Mutating a nanobody against a DUF4440 domain-containing protein

The target is a DUF4440 domain-containing protein from Burkholderiales.

Target sequence: MPRPLNEQQAIHALYSRMHRAMVASDTRTLASMLTDDFCLVHMTGYDQPRSEWLAHIESGQMRYHNSVEEDVVVKVDGNKATLRGRNRVNADIWGARGIWPLQLDIDLTLHDGQWLMSGARASTY

Starting nanobody, numbered sequentially: QVKLEESGGGSVQAGGSLRLSCAASGHLPGTIAIGWFRQVPGKEREGVARIFFNGVFIWYADSVRDRFTISQDNAKNTVYLQMNSLKLEDTAIYYCTLLRFDRSSPSGLEYVWGQGTQVTVSS

The predicted pose of the binder on its target:
Amino acid sequence: MPRPLNEQQAIHALYSRMHRAMVASDTRTLASMLTDDFCLVHMTGYDQPRSEWLAHIESGQMRYHNSVEEDVVVKVDGNKATLRGRNRVNADIWGARGIWPLQLDIDLTLHDGQWLMSGARASTY
Amino acid sequence: QVKLEESGGGSVQAGGSLRLSCAASGHLPGTIAIGWFRQVPGKEREGVARIFFNGVFIWYADSVRDRFTISQDNAKNTVYLQMNSLKLEDTAIYYCTLLRFDRSSPSGLEYVWGQGTQVTVSS
């Protein structure tokens, strides 16, 4: 039988799956990882609601071409966790095309045995 | 509401230099990009130089690359366009432009345009 993954490994795998879904424009999979009240805070200070972020991916206003993971730090505290992820992302974001050194600071909560992302803040490193 | 005030336009001989300024005021959170577009009468507006995400990404049109430099002074909320080695083809109305999030818009995005400033390059 496979050994159980620890919480840090499970959350790291969720982060990796999130990036793959972003690159695939797979908003159904992305939605399954997020709480209903999830918001993405952009480096501009704008709180982008869950529905708007997914709509911008579907429309191509936020298009992720590929993503290369460089660093992930996970901290777990009971039914809450935080993750700092650093990826180099080739993307076209509202007309800005390039390779972004993207840092995401992600909050997570445990819901019925499943970790969900409850919020994220974007910056560069 | 965001307001953009351009200055620094004028007339110059080919090979000369000008520096445009754009002061941004009002509610600036949610700003995605600020920069310059230009329009030659009878033609569509075209992008010149743009700063995205407070300097994370800077873009130039190929026609101005290596001659124009965009920069910002965050303390003054001002963006500058240094235009060197000016050519006759650079004659246009130059608009300061800001792209921001706007939930009242169907796309969630809004472009804000300044009034424009004339740049005229003569031989």

Every structure and every effect on binding described here is computed rather than measured.

1. In the starting nanobody, our first baseline, F52 of CDR2 rests against target G95 and A96. What does F52→L do? Prediction: Binding is predicted to weaken, so the baseline stands. The mutant cannot be placed reliably on the target; perhaps a flat ring covers these small residues better than branched leucine.

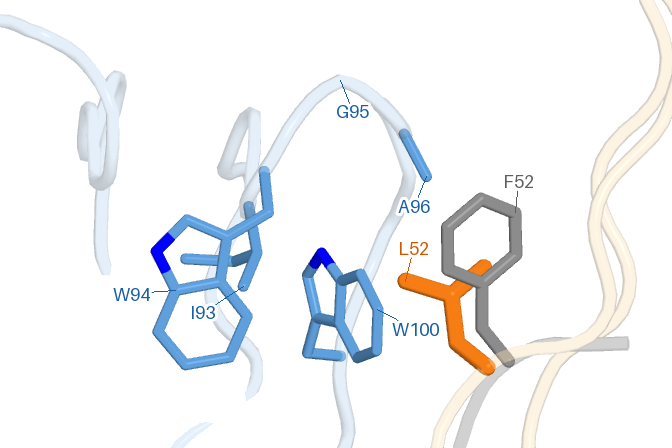
F52→L beside target W94, G95 and A96, with the old side chain gray, the new one orange and target residues blue. Only one of the repeated predictions is pictured each time, with dashes for its possible hydrogen bonds; some don't hold up in repeat predictions, and the text doesn't count them.

2. Also in CDR2, F57 contacts target A96, R97 and W100. What follows when F57→G removes its side chain? Prediction: Predicted affinity falls, and F57 stays. No dependable binding geometry emerges, but lost packing and a more flexible backbone are both plausible costs.

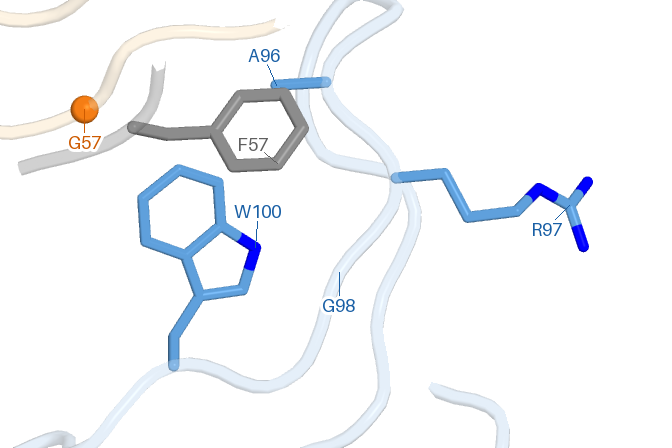
F57→G near target A96, R97, G98 and W100.

3. In CDR3, F101 touches target H42, Y46 and W94, while R103 lies against target Y46 and P49 and hydrogen-bonds to Y46 and the D47 backbone. How do F101→I and R103→N fare together? Prediction: The pair is predicted to impair binding and is dropped. The modelled complex is uncertain. Shorter side chains may fail to reach their partners, though neither mutation can be blamed alone.

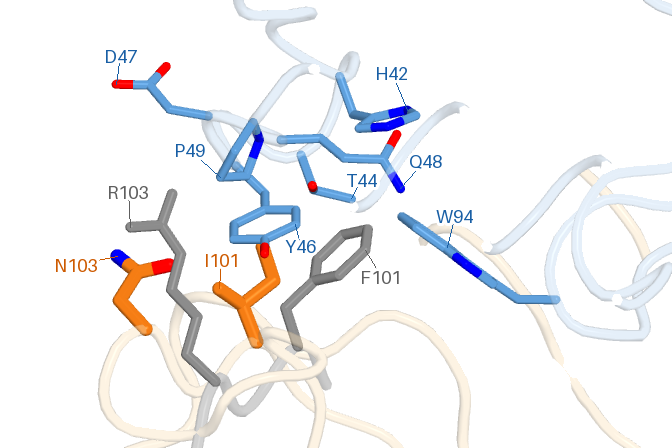
F101→I and R103→N among target H42, Y46, D47, P49 and W94.

4. G30 in CDR1 grazes target T44 and Y46, and V56 in CDR2 leans on target W100. What is the effect of G30→A with V56→I? Prediction: Predicted affinity rises, making this mutant the baseline. A30 packs against target Y46, whereas I56 only brushes target M43, which binder F53 no longer contacts. The added methyl at position 30 may help, but the two effects are not separated.

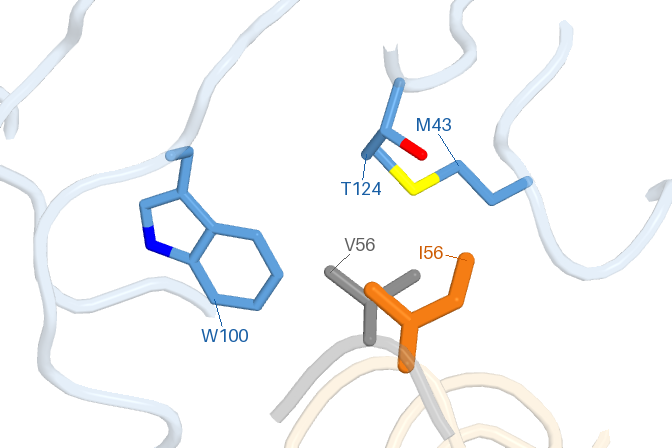
V56→I with target M43, W100 and T124.

5. Binder F57 still meets target A96, R97 and W100. How does adding a hydroxyl through F57→Y affect binding? Prediction: The mutation is predicted to weaken binding and is not kept. Its contacts cannot be assigned with confidence. Since the ring survives, the site may poorly accommodate extra length or polarity at its tip.

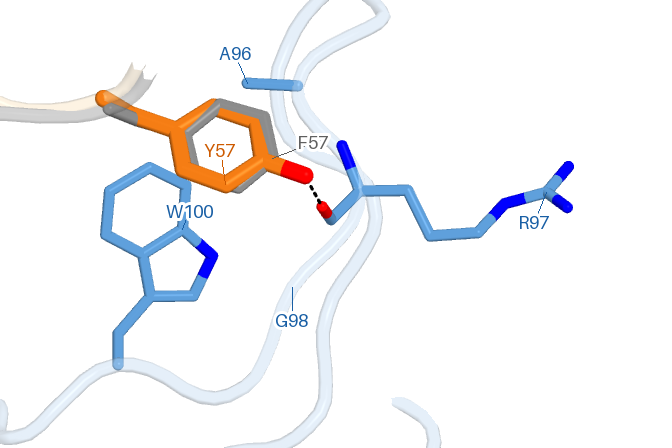
F57→Y beside target A96, R97, G98 and W100.

6. I32 in CDR1 sits against target W94. What happens with its isomer, in I32→L? Prediction: Predicted affinity decreases, so I32 remains. L32 still touches W94. Binder R50 gains a hydrogen bond to the target W94 backbone, and binder F53 and W59 reach target M43 and A96, respectively, but binder F52 loses target G95 and F57 loses target A96. Altered branching may shift the interface, though these mixed changes do not clearly explain the result.

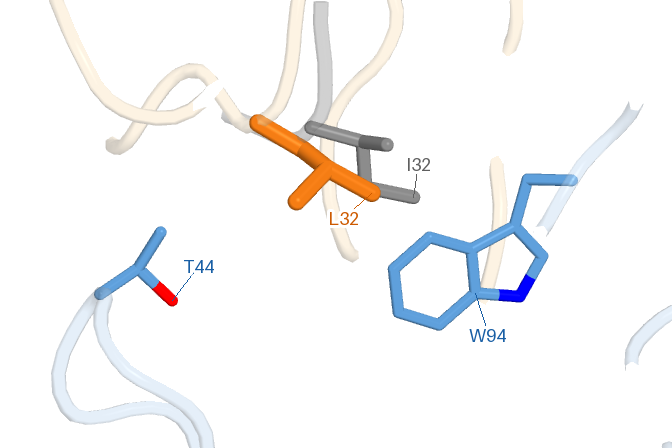
I32→L next to target T44 and W94.

7. Binder F52 covers target G95 and A96, and R103 engages target Y46, D47 and P49. What comes of combining F52→V and R103→M? Prediction: Predicted affinity falls sharply, and neither mutation is retained. The mutant's placement is unresolved. Valine lacks the ring and methionine cannot donate arginine's hydrogen bonds, so either or both could be responsible.

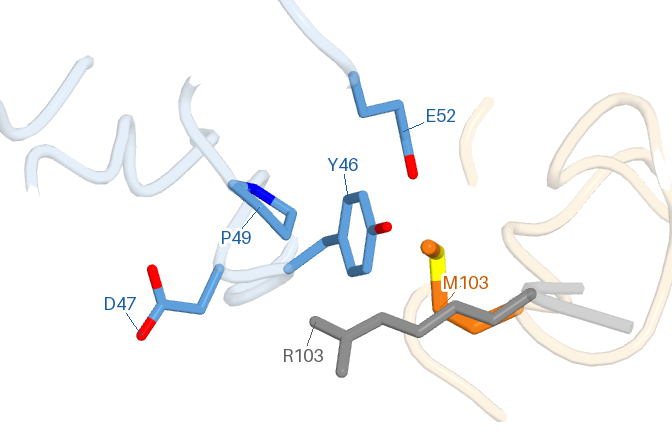
R103→M near target Y46, D47, P49 and E52.

8. Binder A30 contacts target Y46. How does the much larger side chain of A30→Y fare? Prediction: It is predicted to strengthen binding greatly and joins the baseline. Y30 spreads across target T44, G45 and Y46, although binder R103 stops packing against Y46. Glycine leaves the target strand's backbone accessible, probably offering a good surface for a broad ring.

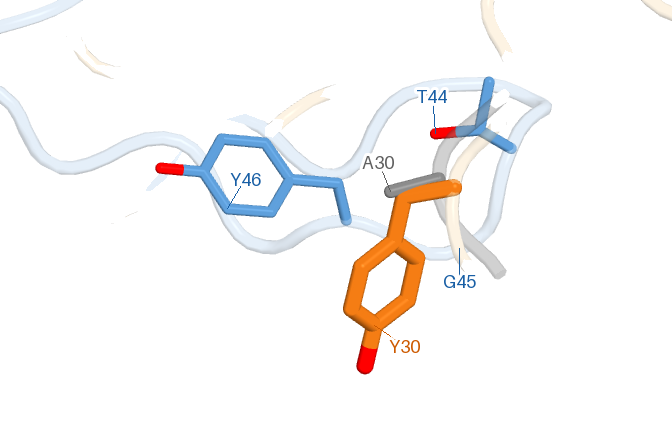
A30→Y alongside target T44, G45 and Y46.

9. In this baseline, F57 lies against target A96 and W100. What does F57→D change? Prediction: The mutation is predicted to impair binding severely, and F57 is kept. There is no trustworthy model of its contacts, but a short, charged side chain would likely sacrifice nonpolar packing and be costly to shield from water.

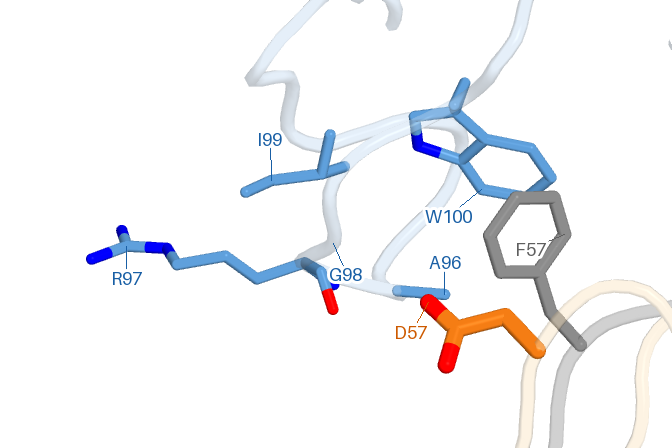
F57→D with the target stretch from A96 to W100.

10. Binder F101 now touches target H42, T44, Y46 and W94. What if F101→Q replaces the ring with an amide? Prediction: Predicted affinity increases, and Q101 enters the baseline. It keeps the contacts with H42, Y46 and W94 and hydrogen-bonds to T44. Binder F53, R103 and L109 also gain packing against target A96, Y46 and W94, respectively. Glutamine seems to suit a site that mixes aromatic surfaces with a polar partner.

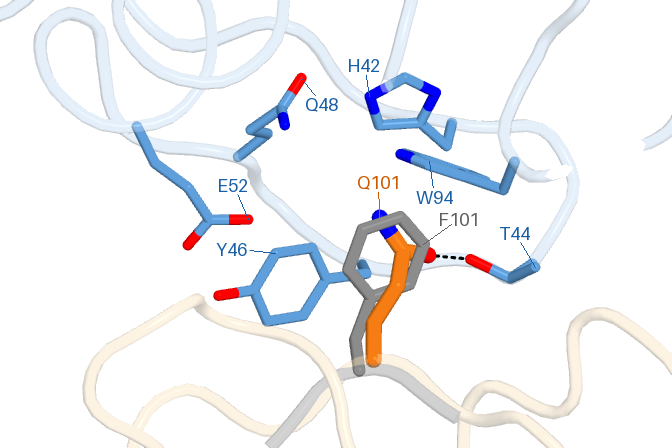
F101→Q among target H42, T44, Y46 and W94.

11. Binder F52 continues to rest on target G95 and A96. What does enlarging it through F52→W do? Prediction: Predicted affinity is essentially unchanged, so the baseline keeps F52. W52 preserves both contacts and hydrogen-bonds to the target W94 backbone, while binder F53 loses target A96. The gain and loss may cancel.

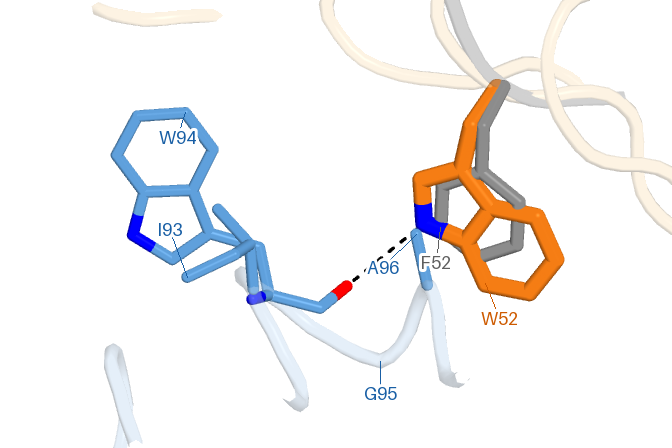
F52→W beside target I93, W94, G95 and A96.

12. F53 in CDR2 contacts target T44, W94, A96 and W100, while D102 in CDR3 just skims target Y46. How does a mutant with F53→Q and D102→R compare? Prediction: Binding is predicted to weaken greatly, and both mutations are discarded. No reliable arrangement of the complex is found. Losing the well-surrounded F53 ring is a plausible cause, but the charge reversal could also contribute.

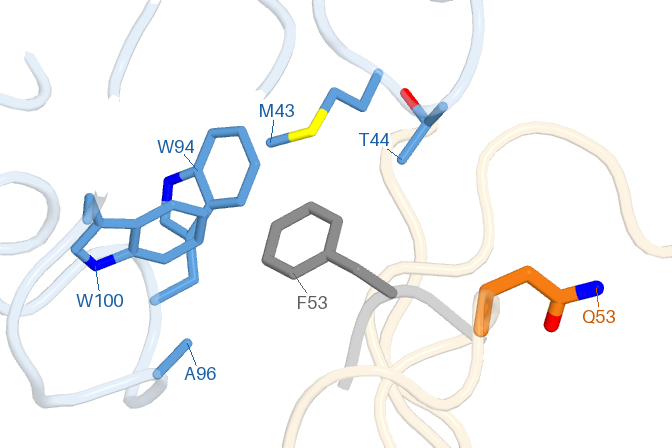
F53→Q, overlaid on the earlier design's pose, near target T44, W94, A96 and W100.

13. R50 in CDR2 makes only glancing contact with target W94. What is the result of R50→L? Prediction: Predicted affinity decreases, leaving R50 in place. L50 has no persistent contact with the target. So faint a lost contact explains little; arginine may instead support the neighbouring binder residues.

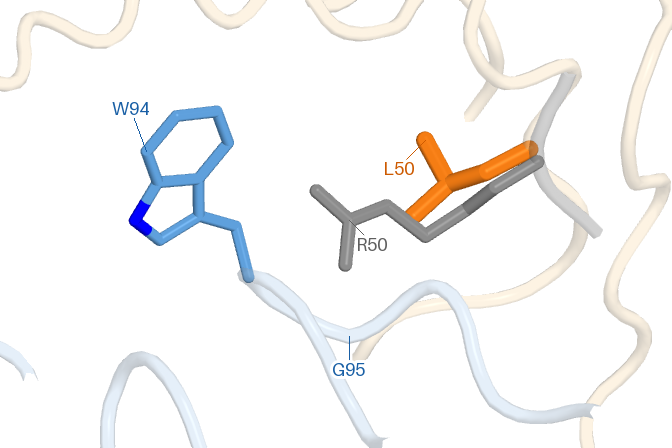
R50→L with target W94 and G95.

14. What happens when F52→G removes the binder side chain lying over target G95 and A96? Prediction: This is predicted to impair binding, and the baseline holds. G52 makes no lasting target contact, and binder F53 loses target T44, although binder R50 gains a hydrogen bond to the target W94 backbone. Together with the leucine, valine and tryptophan mutants, this suggests that position 52 needs an aromatic face.

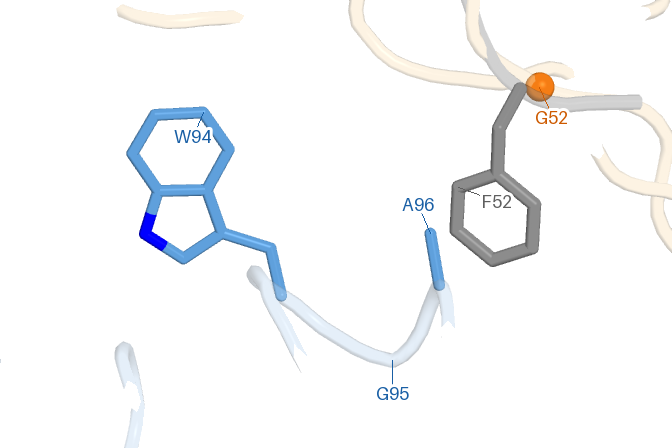
F52→G next to target W94, G95 and A96.

15. Binder Y30 spans target T44, G45 and Y46, and L109 in CDR3 meets target H56 and W94. What do Y30→F and L109→I do together? Prediction: Predicted affinity stays about level, and the baseline is unchanged. F30 keeps the same partners, while I109 only lightly touches target H56, Q61 and W94. The ring at position 30 probably matters more than its hydroxyl, though the mutations could offset each other.

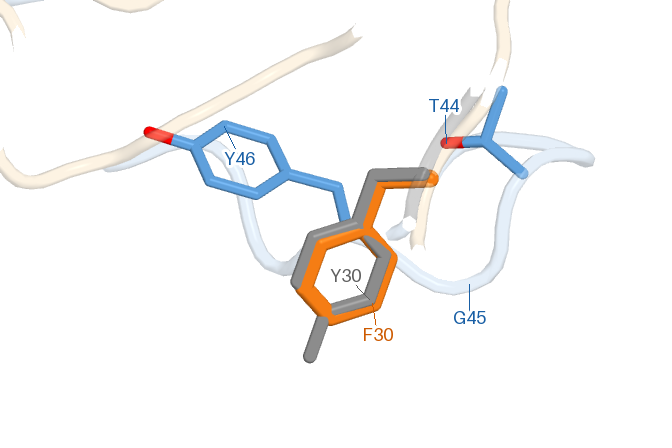
Y30→F alongside target T44, G45 and Y46.

16. Binder F53 sits among target T44, W94, A96 and W100. How does F53→I, another nonpolar option, fare? Prediction: Predicted affinity falls, so F53 is retained. I53 keeps target W100 and picks up M43 but loses T44, W94 and A96. A compact, branched side chain apparently cannot bridge the two target loops as the ring does.

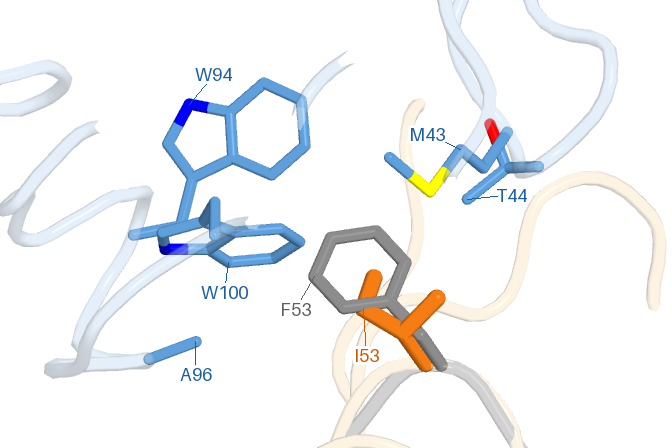
F53→I among target M43, T44, W94, A96 and W100.

The best design overall carries G30→Y, V56→I and F101→Q, which together are predicted to improve binding greatly over the starting nanobody. Its interface is modelled with confidence.

Final sequence: QVKLEESGGGSVQAGGSLRLSCAASGHLPYTIAIGWFRQVPGKEREGVARIFFNGIFIWYADSVRDRFTISQDNAKNTVYLQMNSLKLEDTAIYYCTLLRQDRSSPSGLEYVWGQGTQVTVSS

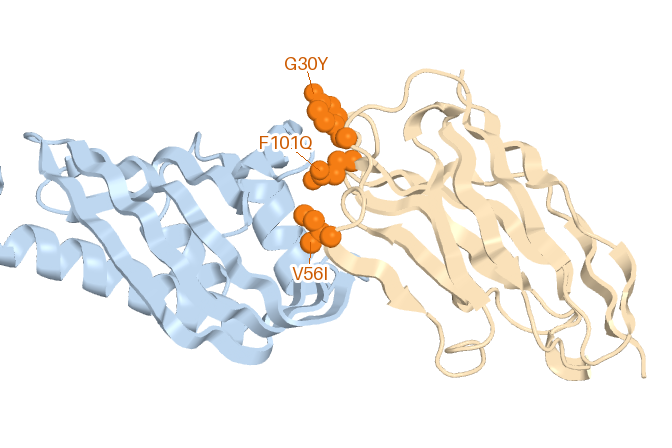
The final complex, with the target pale blue, the binder pale orange and side chains that differ from the start as orange spheres.

The predictions favor a binder that covers two target segments, H42 to P49 and W94 to W100. Along the first, they favor an aromatic ring at binder position 30, lying over target T44 to Y46, and glutamine at 101, which combines packing with a hydrogen bond to target T44. Binder R103 reaches the target D47 backbone and S107 bonds through its own backbone to target H56, although neither contribution is tested alone.

Along the second segment, the predictions favor aromatic CDR2 residues: phenylalanine or tryptophan at 52, and phenylalanine at 53 and 57. Binder I32 and R50, both near target W94, are preferred over leucine. The changes to avoid are trading these CDR2 rings for smaller side chains and placing a hydroxyl or negative charge at 57. An extra hydrogen bond is not enough by itself: in these mutants, it accompanies higher predicted affinity only when the surrounding packing is preserved.